The target is a VapC family toxin of a type II toxin-antitoxin system from Brevundimonas sp.

Target sequence: MTLSNPPTVYWDSCVWIGHIAQEPDKFPATRYVVRLAGDGQRQIITSTIALAEVVKMKCGDEWVAMAASDQDPFANLLSQEWVTTVVADWDVGMKARDLFRLHMSDGLKKPQDALHLAVAVLENVSEMHTFDNKDLLRLNGKVRRDDGTLLTICTPPVPDLTEGVDADLFADQASA

Starting binder sequence: KRRYINEVLGIRIFDYGDYTIVVVLVKDKDGDEYYLVFVYYYDDDDIYLYFLYVYPASEFKLR

Modelled complex:
Amino acid sequence: MTLSNPPTVYWDSCVWIGHIAQEPDKFPATRYVVRLAGDGQRQIITSTIALAEVVKMKCGDEWVAMAASDQDPFANLLSQEWVTTVVADWDVGMKARDLFRLHMSDGLKKPQDALHLAVAVLENVSEMHTFDNKDLLRLNGKVRRDDGTLLTICTPPVPDLTEGVDADLFADQASA
Amino acid sequence: KRRYINEVLGIRIFDYGDYTIVVVLVKDKDGDEYYLVFVYYYDDDDIYLYFLYVYPASEFKLR
Repeated sequence: MTLSNPPTVYWDSCVWIGHIAQEPDKFPATRYVVRLAGDGQRQIITSTIALAEVVKMKCGDEWVAMAASDQDPFANLLSQEWVTTVVADWDVGMKARDLFRLHMSDGLKKPQDALHLAVAVLENVSEMHTFDNKDLLRLNGKVRRDDGTLLTICTPPVPDLTEGVDADLFADQASA
Repeated sequence: KRRYINEVLGIRIFDYGDYTIVVVLVKDKDGDEYYLVFVYYYDDDDIYLYFLYVYPASEFKLR
């Protein structure tokens, strides 16, 4: 059923928000990636930075239980086998500091963006997805992995109706 | 060395105007519980992460 070692994609907060809120300019792409991940063709990597940012928008100043059994759409997505959530801890912080120093002149301005990049680099993702065209997308082709290769930073793809696998995704009656 | 989340147990947000503290209680894949503390600062309608801590809920558990 599931292929071993599917390509990995990193999702930052704005991708999750666009998916959960079903924003019209974002949801066709995010839904497509979720369907690929659910079919075992992608693994979505994210971090506790995205968790904090998505929850801050939702919860205000109250404790919210987000157990895996909750009906919260984000908690349900994070509980899926095809989503891996990395704890942003000391090693991530040290990498983010290095990336921040290297790329400040390239427009890397927000520490949380550096932390997203750090997780993507440390987890060796195939590509990083974002909708942040002011900061993160401008770093495409400038951020190196530890092996010297460049990290692709892009928006999530939309389905191509000429592809053989999911030619009618927009007409699809969702099945699971 | 990296830790991966199994589940989110609870979240609290403390908003102090100029900054916000987000506290998240999580359980990792090994069953260990951690508090994750994020401090955000607001400047001209933008948000910046200033601090991040990972704090074990059970600090001195020997194995």

All structures and binding outcomes here are computed predictions, and none has been measured.

## Design 1: I47->V and L49->I

The predicted effect of I47->V and L49->I is reduced target engagement relative to the starting binder, which remains the incumbent, or best design so far. Both positions, in the binder's fourth strand, keep their backbone hydrogen bonds to target Q112. Elsewhere, however, binder T20 loses its packing and Y42 its hydrogen bond with target K56. Branching close to the backbone at position 49 may disturb the fit, though neither swap is isolated.

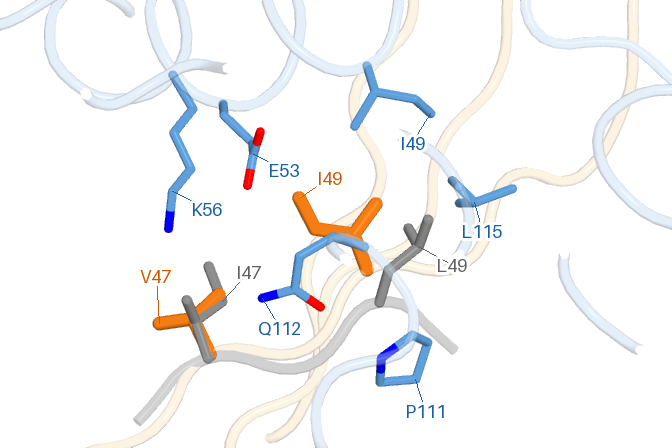
I47->V and L49->I near target E53 and Q112, with old side chains gray, new ones orange and target residues blue. The close-ups each come from a single predicted structure, whose polar contacts are dashed; the text counts only contacts that most of the models share.

## Design 2: V8->A and R12->H

Here V8->A and R12->H lower predicted binding. In the first strand, V8 rests against target L51, which alanine only grazes. Position 12 has no steady contact either way, so lost hydrophobic packing is the likelier cause.

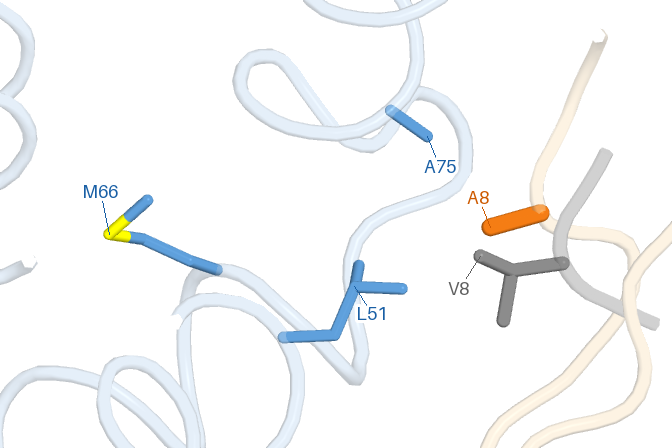
V8->A with target L51, M66 and A75.

## Design 3: I13->E and L52->V

The computed consequence of I13->E and L52->V is preserved binding, and neither is kept. Position 13 trades nonpolar contact with target V55 for a salt bridge to target K56, which loses its hydrogen bond from binder Y42. The shorter valine at 52 scarcely reaches target A88. Gains and losses may cancel.

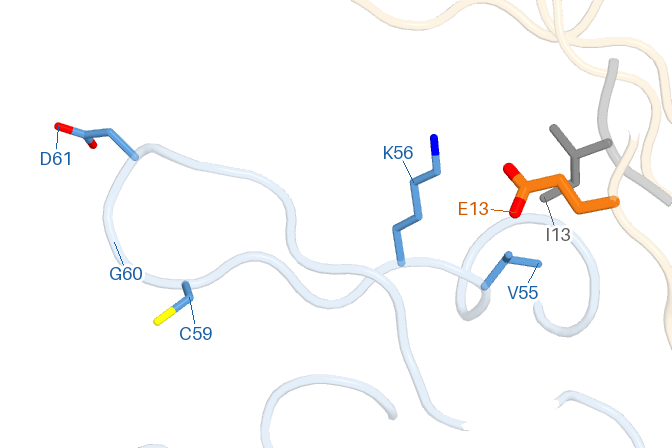
I13->E with target V55 and K56.

## Design 4: I5->Y

Applied to the incumbent, I5->Y strongly disfavors modelled binding. I5, in the N-terminal loop, nestles among target T48, T85 and V87 and forms a backbone hydrogen bond with T85. The tyrosine design cannot be placed reliably, perhaps because the ring is too bulky for this niche.

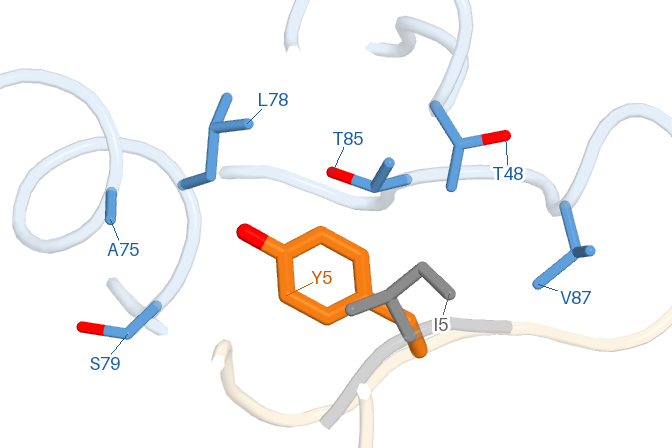
I5->Y with target T48, T85 and V87.

## Design 5: E7->Q and V24->A

With E7->Q and V24->A, predicted engagement falls below the incumbent's. The binding geometry becomes uncertain, leaving no new contacts to read. E7 has no steady partner, whereas V24, in the second strand, leans on target L51, so trimming that hydrophobic support is a plausible cause.

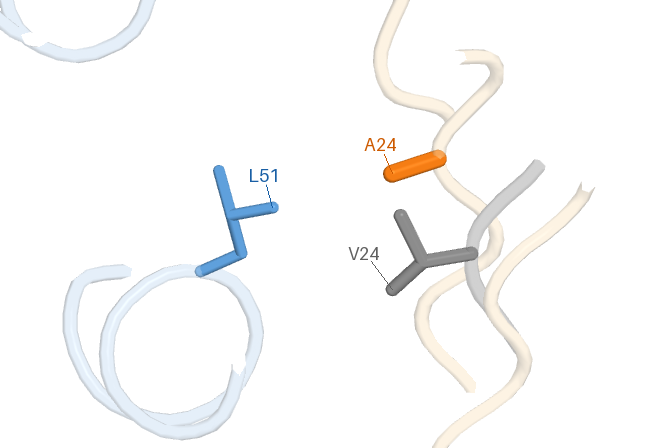
V24->A with target L51.

## Design 6: L52->M

Here L52->M raises predicted binding, and this design becomes the incumbent. Leucine in the fourth strand meets target A88; methionine holds that contact and also reaches target L115. Its longer, flexible side chain appears to gather nonpolar surface that neither leucine nor valine reaches.

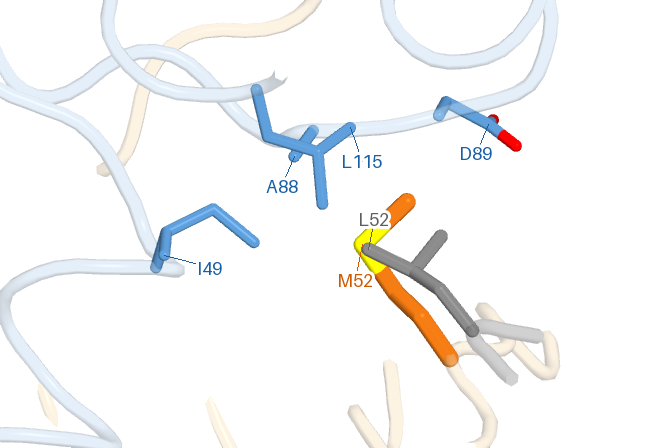
L52->M with target A88 and L115.

## Design 7: I5->V and D46->E

The computed consequence of I5->V and D46->E is strengthened binding, and both are carried forward. Valine retains the packing and backbone hydrogen bond with target T85 but gives up target T48 and V87. Glutamate, like aspartate, forms a salt bridge with target K110. Its extra reach might ease that pairing, but the contacts do not explain the gain or assign it to either swap.

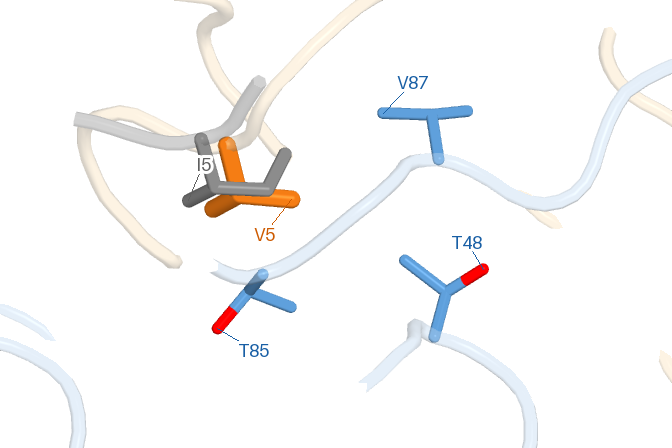
I5->V with target T48, T85 and V87.

## Design 8: Y40->F

Applied to the incumbent, Y40->F is predicted to be binding-neutral, so tyrosine stays. In the third strand, Y40 lies against target E53, while phenylalanine also touches target I49, A52 and K56. The hydroxyl seems dispensable, and the wider contact brings no clear benefit.

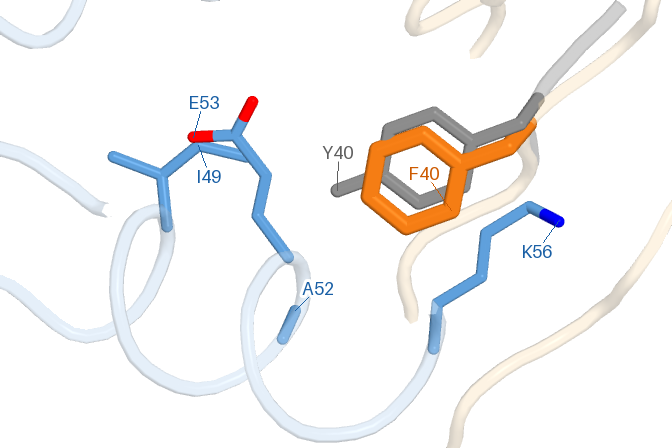
Y40->F with target I49, A52, E53 and K56.

## Design 9: I13->V

Predicted engagement with I13->V is comparable to that of the incumbent, which stands. In the incumbent, I13 sits against target K56; valine only brushes it and target V55. This first-strand contact apparently contributes little.

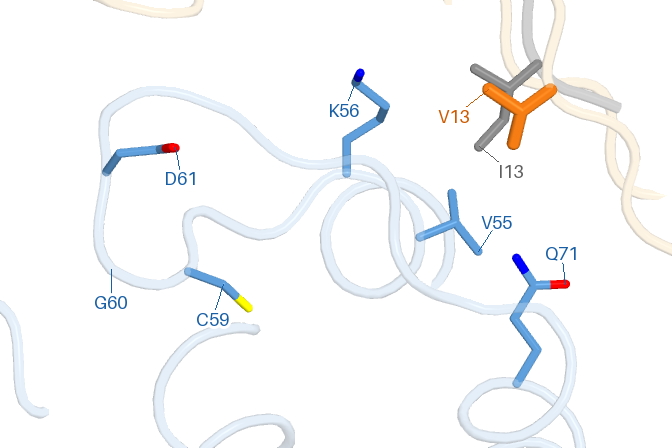
I13->V with target V55 and K56.

## Design 10: E7->P and L25->M

Here E7->P and L25->M sharply lower predicted binding. Neither original residue has a steady target contact, yet no dependable model of the complex emerges. Proline lacks a backbone amide hydrogen and may distort the first strand, although L25->M could also contribute.

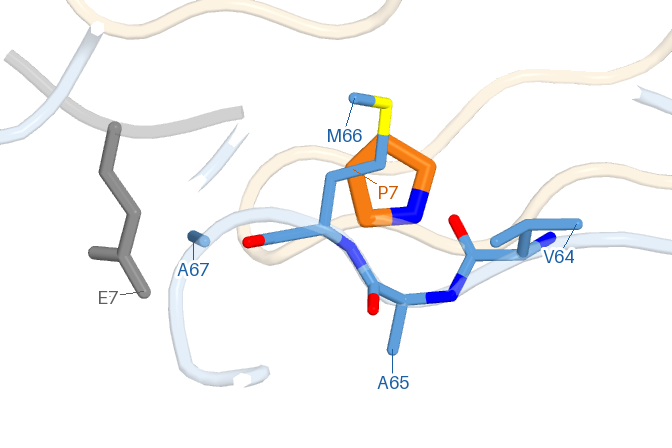
E7->P, laid onto the earlier design's pose, near target V64, A65, M66 and A67.

## Design 11: I13->W and Y40->S

The modelled consequence of I13->W and Y40->S is greatly weakened binding. Tryptophan meets target V55 and A67 instead of K56, and serine loses the ring's contact with target E53. The binder shifts, pulling its I11, F38 and L49 off target V55, I49 and Q112, respectively. Added bulk at 13, the missing ring at 40, or both may be responsible.

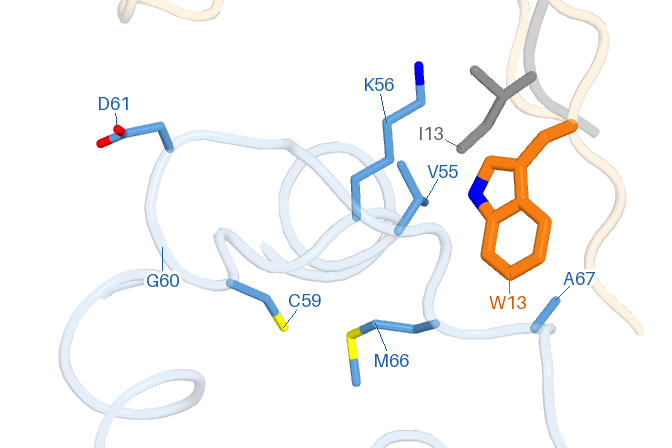
I13->W with target V55, K56 and A67.

## Design 12: L36->I and Y48->A

Applied together, L36->I and Y48->A strongly disfavor predicted binding. Position 36, in the third strand, still meets target T48. Binder Y48 lies against target K110, whereas alanine makes only glancing contact with target Q112. Aromatic rings pair well with lysine's long, charged side chain, making the lost ring the likelier culprit.

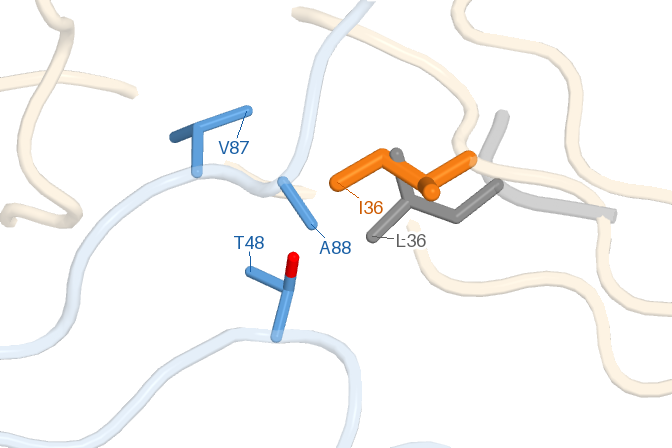
L36->I with target T48, V87 and A88.

## Design 13: I11->E and F38->G

With I11->E and F38->G, computed engagement drops far below the incumbent's. Glutamate hardly touches target V55, which isoleucine covers, and glycine abandons the contacts of binder F38 with target T48, I49 and A52. The binder moves, and its Y48 and M52 lose their partners too. Both swaps strip nonpolar bulk from against a target helix, so either could be costly.

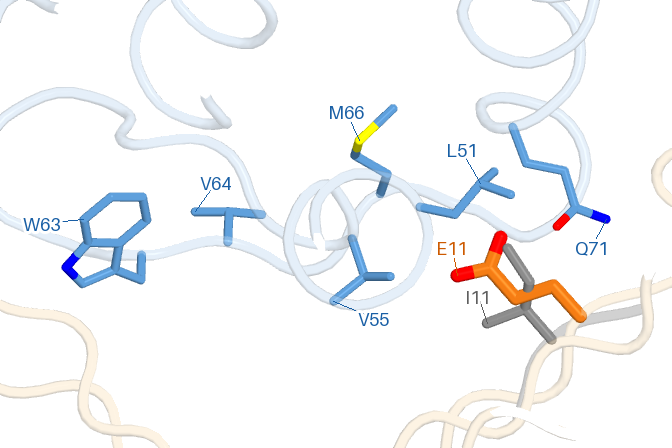
I11->E with target L51, V55 and Q71.

## Design 14: L49->F

Here L49->F lowers predicted binding by a wide margin. Phenylalanine touches more of the target, adding its I49, A52, E53 and L115, but the backbone hydrogen bond to target Q112 disappears. Binder Y40 and Y48 also part from target E53 and K110. The ring probably wedges its neighbors away; together with the isoleucine design, this suggests a site particular about shape.

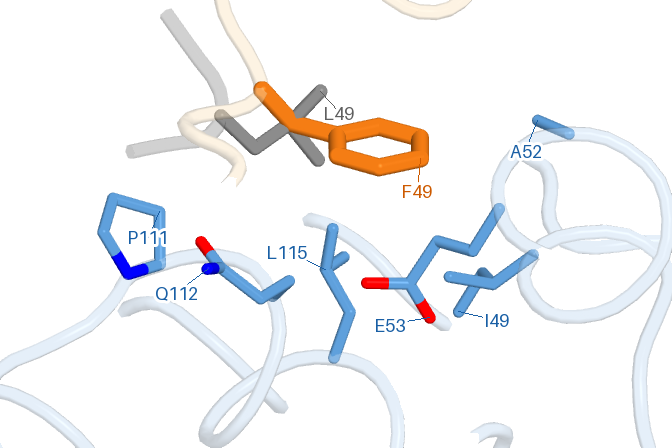
L49->F with target I49, E53, Q112 and L115.

## Design 15: I11->V and V24->I

The predicted consequence of I11->V and V24->I is stronger binding, and this design takes over as incumbent. The smaller residue at 11 still covers target V55. At 24, valine only skims target L51 in the previous incumbent, while isoleucine settles against both L51 and A52. Fuller packing there would fit the earlier loss with alanine, but both designs carry a second swap.

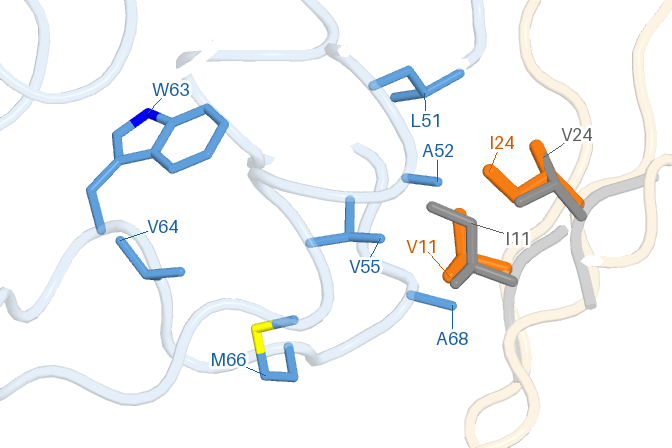
I11->V and V24->I with target L51, A52 and V55.

## Design 16: I13->V

Applied to this incumbent, I13->V is binding-neutral in the prediction and is not adopted. Isoleucine now only grazes target V55 and K56. Valine finds target C59, while binder Y40 leaves target A52 and Y42 loses its hydrogen bond to target K56. These changes seem to balance.

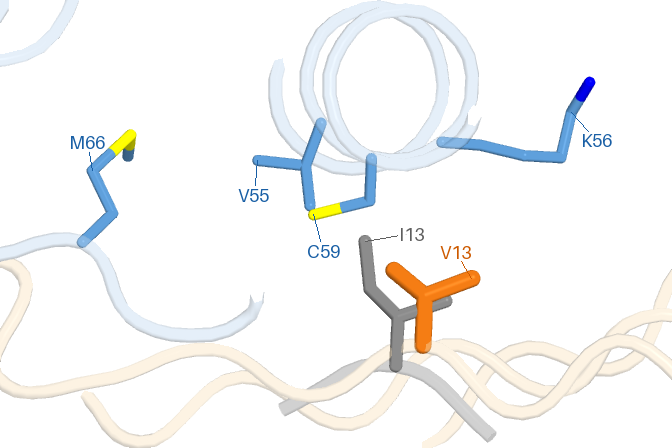
I13->V with target V55, K56 and C59.

## What the target wants

The best binder overall is design 15, carrying I5->V, I11->V, V24->I, D46->E and L52->M. It is predicted to bind far better than the starting binder, with a confidently modelled interface.

Final binder sequence: KRRYVNEVLGVRIFDYGDYTIVVILVKDKDGDEYYLVFVYYYDDDEIYLYFMYVYPASEFKLR

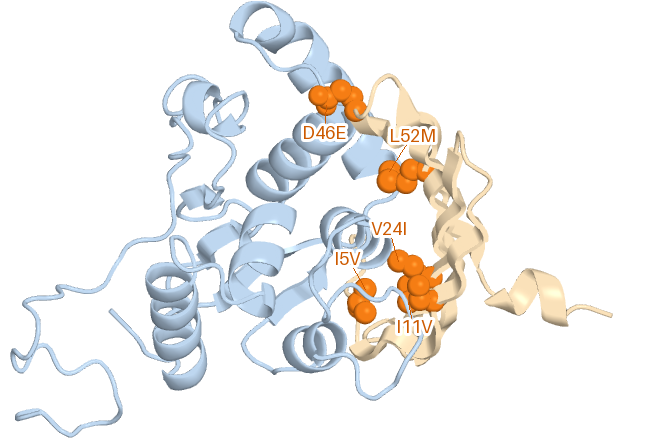
The final complex, with the target pale blue, the binder pale orange and side chains that differ from the start as orange spheres.

The predictions favor a nonpolar binder face against the target helix running from T48 to K56: aliphatic residues at binder positions 8, 11, 24 and 36, and aromatic rings at 38 and 40. Methionine at 52 extends the packing to target L115, the only gain traced to a single swap.

Around target K110 and Q112, they favor an acid at binder position 46, tyrosine at 48, and leucine at 49 with its backbone hydrogen bond intact. The N-terminal loop is best served by a compact branched residue at 5, paired with target T85. Binder R2, R3 and Y4, never varied, add polar links to target D89, D91 and E123.

Position 13 tolerates valine and apparently glutamate. The clearest things to avoid are tyrosine at 5 and phenylalanine at 49. Paired swaps also caution against tiny residues at 8, 24, 38, 40 and 48, charge at 11, tryptophan at 13 and proline at 7. In these models, added contact can cost more than it gains when it displaces established neighbors.